# A nanobody against the flagellar rod protein FlgB

The target is bacterial flagellar basal body rod protein FlgB: MALVGLERALDVLVMRAQVLAGNLANASTPGYLRRDVPFYEAMRTALAGQPLSRVPTRLDMTSAVRGDGNNTTPEKELAALTETSLLYRTILQLTEKGLAQLQAAITEGRRV

The starting nanobody, numbered sequentially rather than by an antibody scheme: EVQLVESGGGLVQAGGSLRLSCVASGIIISRSFIAWYRQPPGNERDWVATIVLGYIYYADSVKGRFTVSRDNAKNTLYLQMNSLEPEDTATYYCWDIGFNIWGQGTLVTVSS

Folding the sequences together gives this model.
Amino acid sequence: MALVGLERALDVLVMRAQVLAGNLANASTPGYLRRDVPFYEAMRTALAGQPLSRVPTRLDMTSAVRGDGNNTTPEKELAALTETSLLYRTILQLTEKGLAQLQAAITEGRRV
Amino acid sequence: EVQLVESGGGLVQAGGSLRLSCVASGIIISRSFIAWYRQPPGNERDWVATIVLGYIYYADSVKGRFTVSRDNAKNTLYLQMNSLEPEDTATYYCWDIGFNIWGQGTLVTVSS
């Protein structure tokens, strides 16, 4: 697993977490339309190590719109935050393991 | 094992201040997505604030009066509550979104 891909995946996860938390903060804002990251595509691009100059965000036009024009559902935002949180922890652990393996390889090469 | 323990609740007069603590074990708060919720007597839990990797979001009803902070060395999240109103009377919980772990709560009573 390339460390640069893991770092880019963390950037995607941080951006998604901010967007989802922002949706939650606006759950009572009339006319607010939720935003999200095209998550699986952005994660695939990041983990493949491809350049990602910025994490894309998009309005979600598919969720049901309430009488006040707002289309957020706190339960759905929290479910997406749960997914994002768990992946963030996983990718962070992989990053730490990769750094430790690289460090060990450098140390082992110097033991002669 | 992941645990969250809230403390700092009590009785306070309207206009007063309290600081709540959420002490975590089994997780690292600086890497976690944590929310503060409250449950007024006889009512459902209400979202208060969310902290996601240093980014903090507040419900409209508490903006400007409540402040979330953390002490990473103590693995503790704080909720500073100022200008308290009787409507803030509730049991306050911290919640790890990813692991779906709630603390046991701390009661805040604001007298008029």

The structures and effects described here are predictions from a structural model, and none has been verified by measurement.

## The CDR1 aromatic and the base of CDR2

The first step changes F to M at position 33 of the binder, in CDR1, where the phenyl ring rests against the target's A17, L81, T84 and S85. Where this mutation is made, predicted affinity falls sharply, so the starting design remains the current lead. The variant has no reliable bound structure. Methionine is also hydrophobic, but its flexible chain probably cannot replace a flat ring that spans two helical segments.

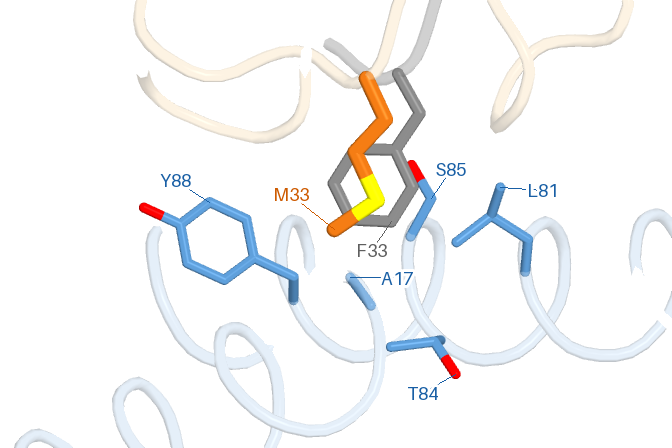
F to M at position 33, with the old side chain in gray, the new one in orange, and target residues A17, L81, T84, S85 and Y88 in blue. Dashes in these pictures mark polar contacts in a single prediction; the discussion ignores those that don't recur across predictions.

Next comes T to I at position 50, in CDR2, where threonine makes no consistent contact with FlgB. The variant is predicted to bind more strongly than the starting design, and it becomes the current lead. I50 reaches the target's L24, so the gain likely comes from replacing a small polar residue with one that extends the hydrophobic surface.

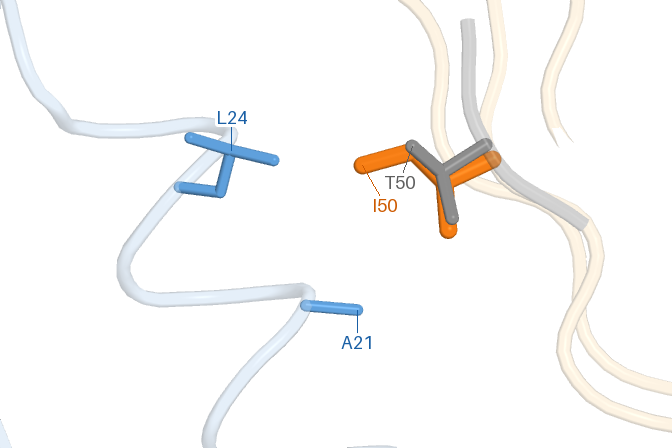
T to I at position 50, beside the target's A21 and L24.

With I50 in place, the next mutation is F to Y at position 33, whose ring now touches the target's Y88 as well as its earlier partners. As long as tyrosine is included, the binder is expected to fall far short of the current lead, so F33 stays. No convincing complex emerges. Only a hydroxyl has been added, which suggests that the site lacks either the room or a hydrogen-bonding partner for it.

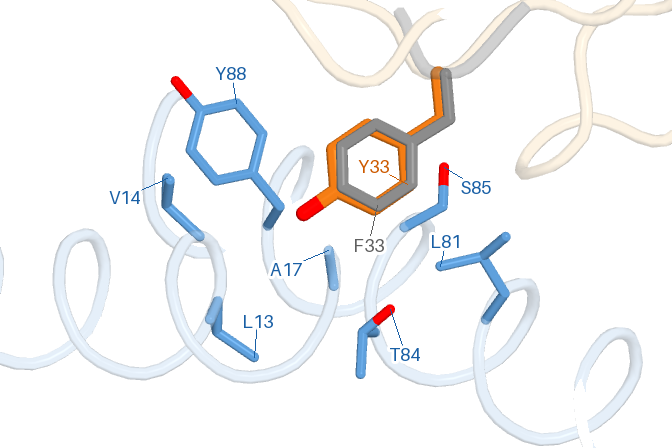
F to Y at position 33, among target residues including A17, L81, S85 and Y88.

## CDR2 along the target's N-terminal helix

The following step changes L to M at position 53, where leucine lies against the target's V14 and Y88. Modelled affinity is preserved, and the current lead keeps its leucine. M53 touches the same residues. Elsewhere, the target's L24 passes from the binder's I50 to its W47, the target's L81 passes from F33 to I50, and the binder's F99 leaves the target's L86, all with no apparent net effect.

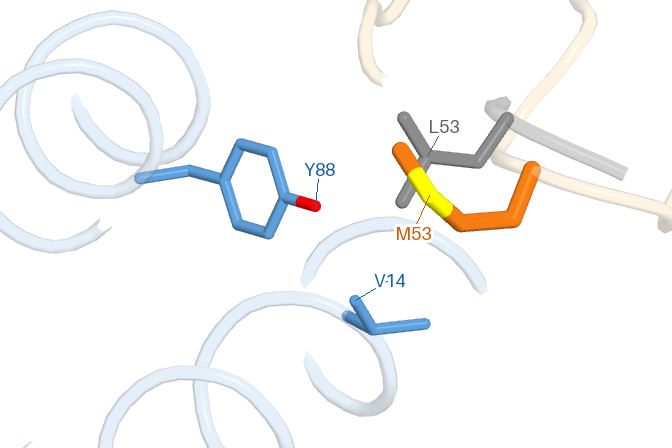
L to M at position 53, with the target's V14 and Y88.

Another step at this contact with V14 and Y88 changes L to W at position 53. This variant is expected to bind far more weakly than the current lead, and it is dropped. It cannot be placed on the target with any certainty, possibly because the indole is too large for the space.

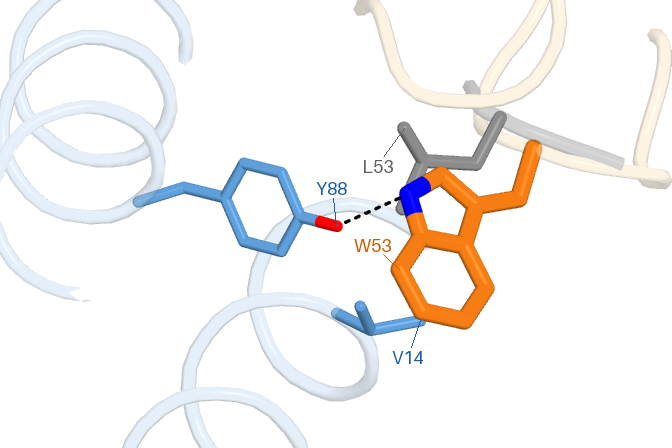
L to W at position 53, with the target's V14 and Y88.

Then comes L to V at position 53, shortening the side chain that meets the same target pair. With valine included, the binder is predicted to track the current lead closely, and L53 is retained. V53 still reaches both V14 and Y88. The position seems to accept aliphatic side chains of modest size, with little preference for shape.

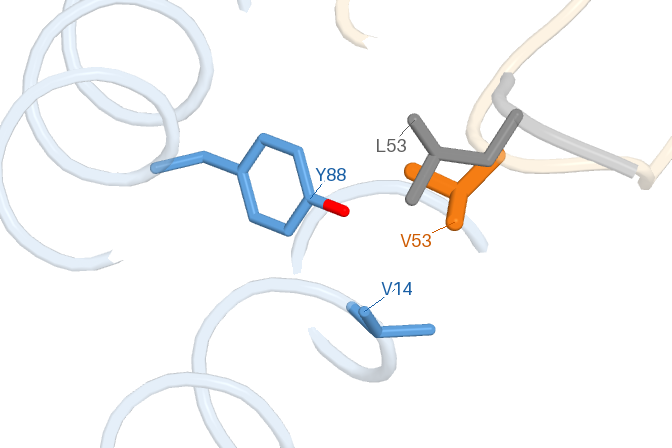
L to V at position 53, with the target's V14 and Y88.

Further along CDR2, the mutation is Y to S at position 57. The tyrosine hydrogen-bonds to the backbone of the target's Q18 and lies across its A21 and G22. Where serine is substituted, computed affinity drops, so Y57 stays. S57 only grazes the target's A25. Alanine and glycine leave a flat patch on a helix, and serine is probably too short either to cover it or to reach that backbone.

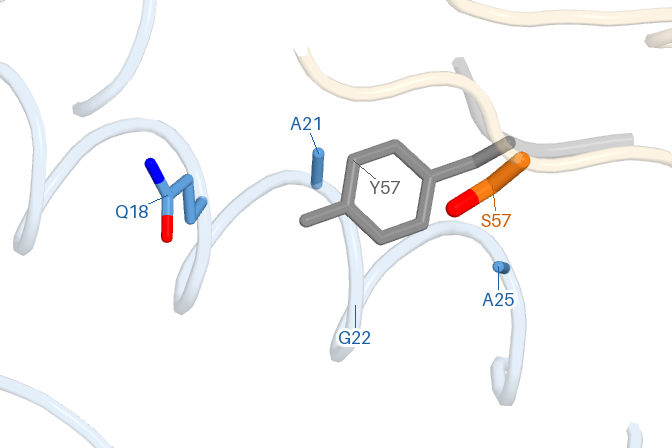
Y to S at position 57, facing the target's Q18, A21, G22 and A25.

The next step changes Y to K at position 55, where the ring leans on the target's Q18. The lysine variant is expected to bind more strongly, and it becomes the current lead, carrying I50 and K55. K55 still lies against Q18, which the binder's V52 now touches too. The binder's F33, W47, I50 and F99 shift contacts just as they do with M53, where there is no benefit. The gain may therefore come from a better fit around Q18, with lysine's methylenes providing the contact, though the contacts do not settle this.

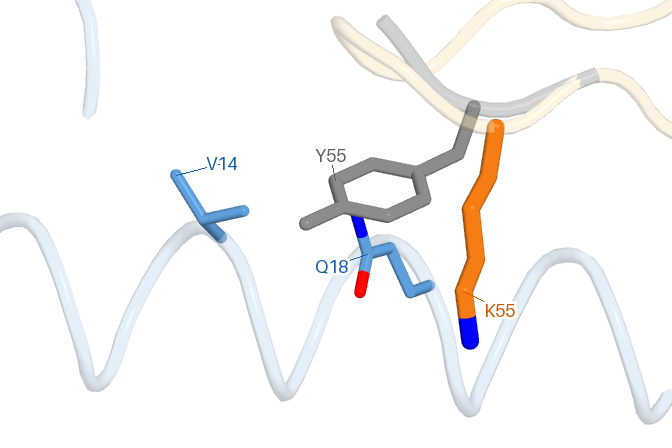
Y to K at position 55, near the target's V14 and Q18.

## CDR3 and the center of the interface

In CDR3, the mutation is I to K at position 97, where isoleucine sits against the target's L81, T82 and S85. As long as this lysine is included, the binder is predicted to underperform the current lead by a wide margin, and I97 is kept. No dependable binding mode is found. A likely reason is the cost of burying a charge against a patch of uncharged side chains.

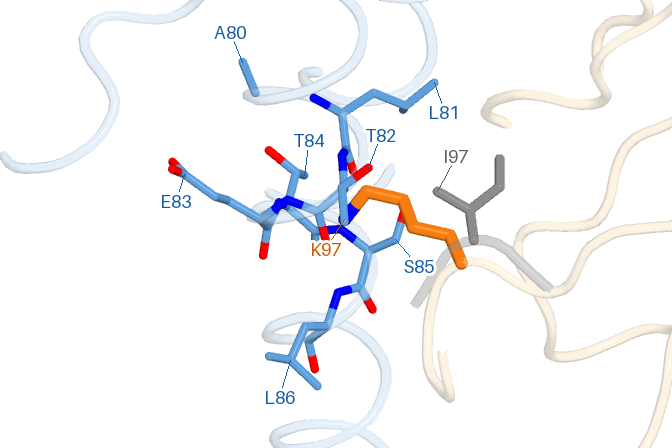
I to K at position 97, laid onto the earlier design's pose, with target residues including L81, T82 and S85.

Back in CDR1, the step is F to A at position 33. In the current lead, this ring contacts the target's V14, A17, S85 and Y88. With alanine there, predicted affinity plunges, and the mutation is discarded. The complex is too uncertain to read contacts from, but trimming the ring to a methyl group presumably leaves a cavity in the interface.

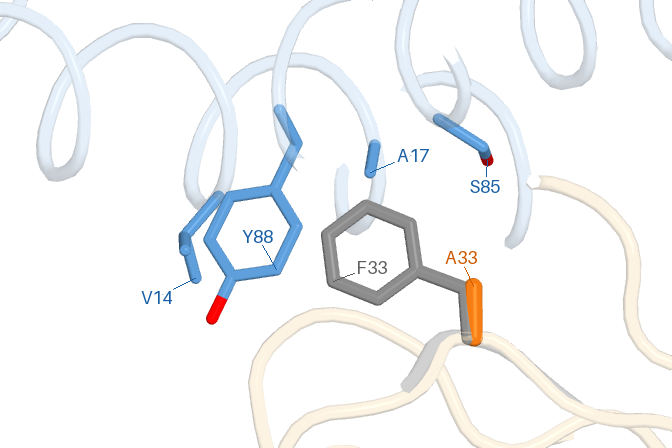
F to A at position 33, laid onto the earlier design's pose, with the target's V14, A17, S85 and Y88.

The mutation F to Y at position 33 then recurs, now alongside K55 and starting from those same ring contacts. The variant is predicted to show far weaker binding than the current lead, so F33 remains. Again there is no trustworthy bound structure, which suggests that the shifted contacts around the ring have not made the hydroxyl any easier to accommodate.

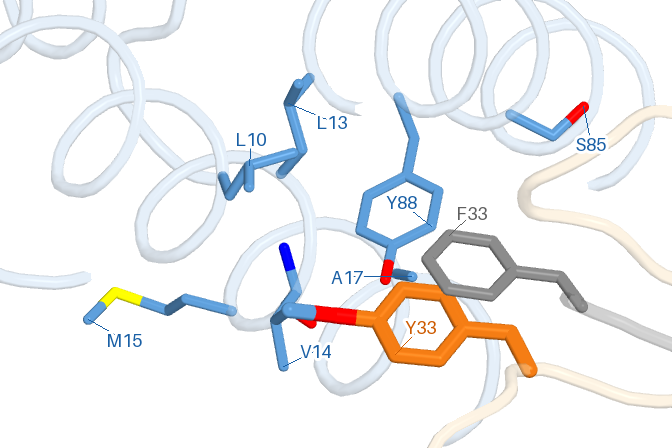
F to Y at position 33, among target residues including V14, A17, S85 and Y88.

In CDR2, the next step changes V to W at position 52, where valine nestles against the target's A17 and Q18. With tryptophan included, the binder is expected to trail the current lead badly, and the mutation is left behind. The variant finds no well-defined position on FlgB. The indole probably crowds the helix and holds neighboring binder residues away from it.

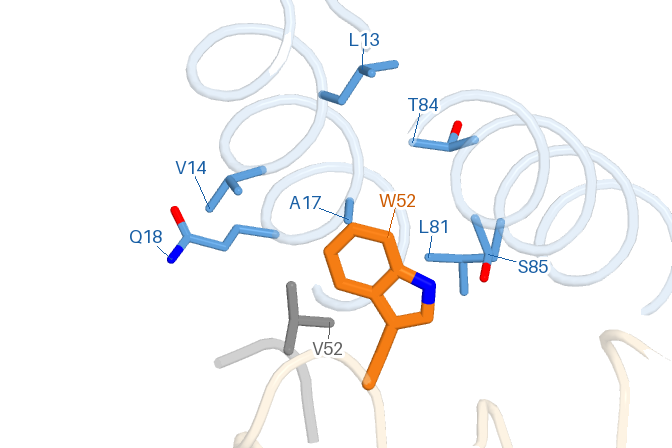
V to W at position 52, with target residues including V14, A17, Q18 and L81.

At the same contact with A17 and Q18, the following mutation is V to I at position 52. Where it is made, modelled affinity climbs, and I52 joins I50 and K55 in the current lead. Isoleucine keeps both contacts, and a backbone hydrogen bond with Q18 appears. One extra carbon on the same branched shape plausibly fills a small gap and seats the loop better.

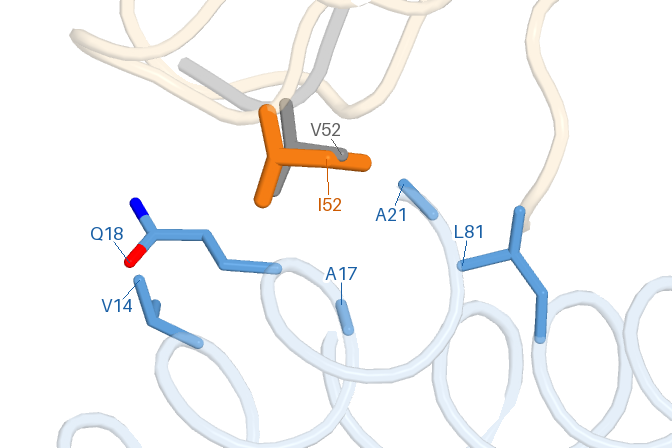
V to I at position 52, with target residues including A17, Q18 and A21.

## CDR1 and the contacts around the target's R89

Next is F to P at position 33, replacing the ring that lies against the target's V14, A17, S85 and Y88. The proline variant is expected to bind much more weakly than the current lead and is not carried forward. It yields no credible complex. Proline removes the aromatic surface and may also distort the backbone, although the alanine result suggests that losing the ring is enough.

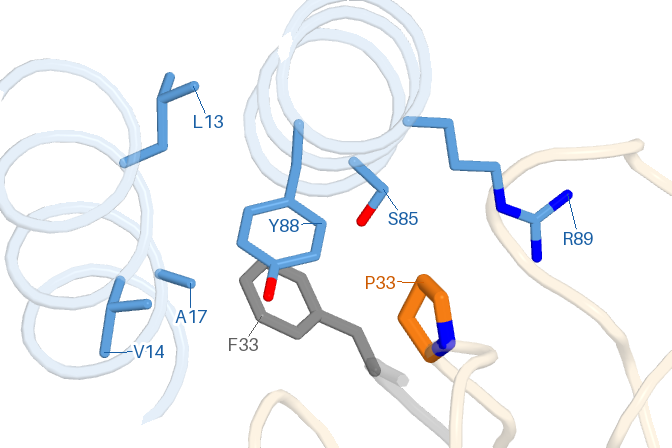
F to P at position 33, with target residues including V14, A17, S85 and Y88.

Earlier in CDR1, the step is I to L at position 29, a residue with no persistent contact with FlgB. With leucine included, the binder is predicted to match the current lead, which keeps I29. L29 makes no lasting contact either, so this exchange of isomers probably goes unnoticed at the interface.

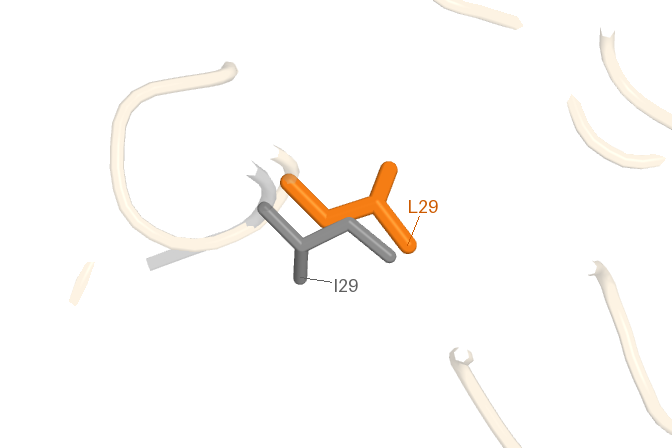
I to L at position 29, with no target residue close enough to be drawn.

In CDR3, the mutation is D to Q at position 96, where aspartate forms a salt bridge with the target's R89. Computed affinity holds about level, and D96 stays. Q96 hydrogen-bonds to R89 instead. The binder's I97 trades the target's T82 for L81 and gains a backbone hydrogen bond with S85, while the binder's F99 regains the target's L86. Against that, the binder's S32 loses its hydrogen bond to R89, and its W95 leaves the target's L78. These changes may roughly cancel.

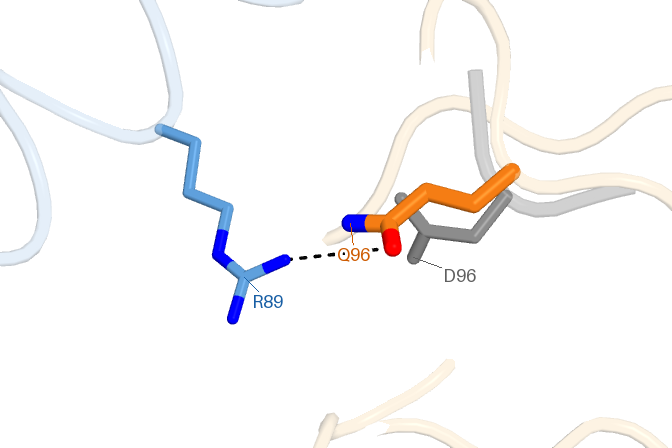
D to Q at position 96, beside the target's R89.

## The whole interface

The best design combines T to I at position 50, V to I at position 52 and Y to K at position 55, all in CDR2, and is predicted to bind far better than the starting nanobody.

Its sequence is: EVQLVESGGGLVQAGGSLRLSCVASGIIISRSFIAWYRQPPGNERDWVAIIILGKIYYADSVKGRFTVSRDNAKNTLYLQMNSLEPEDTATYYCWDIGFNIWGQGTLVTVSS

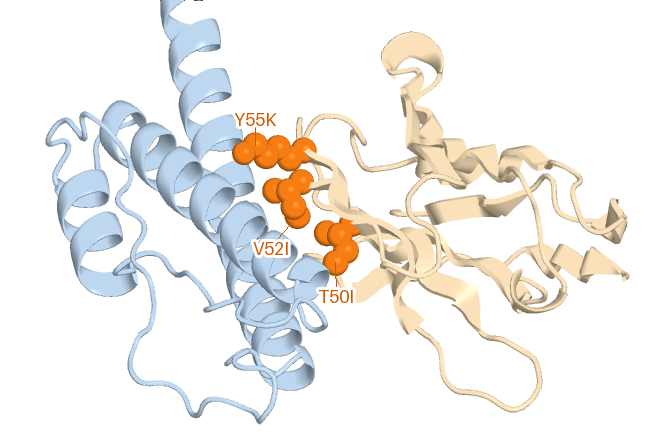
The final complex, with the target in pale blue, the binder in pale orange, and the side chains that differ from the start as orange spheres.

The predictions favor a binder that lays closely fitted hydrophobic side chains across FlgB's helices. Position 33 calls for phenylalanine, against the target's V14, A17, S85 and Y88. Isoleucine suits position 50, by the target's L81, position 52, on its A17 and Q18, and position 97, on its T82 and S85. Tyrosine at 57 covers the flat patch at the target's A21 and G22, while lysine is preferred to tyrosine at 55. The binder's R31, S32, W47, W95 and F99 also make contact, but their preferences are untested.

There is more latitude at position 53, which takes leucine, methionine or valine, and at 96, where either aspartate or glutamine engages the target's R89. The predictions argue against methionine, tyrosine, alanine or proline at 33, the bulk of tryptophan at 52 or 53, a short serine at 57, and a charged lysine at 97.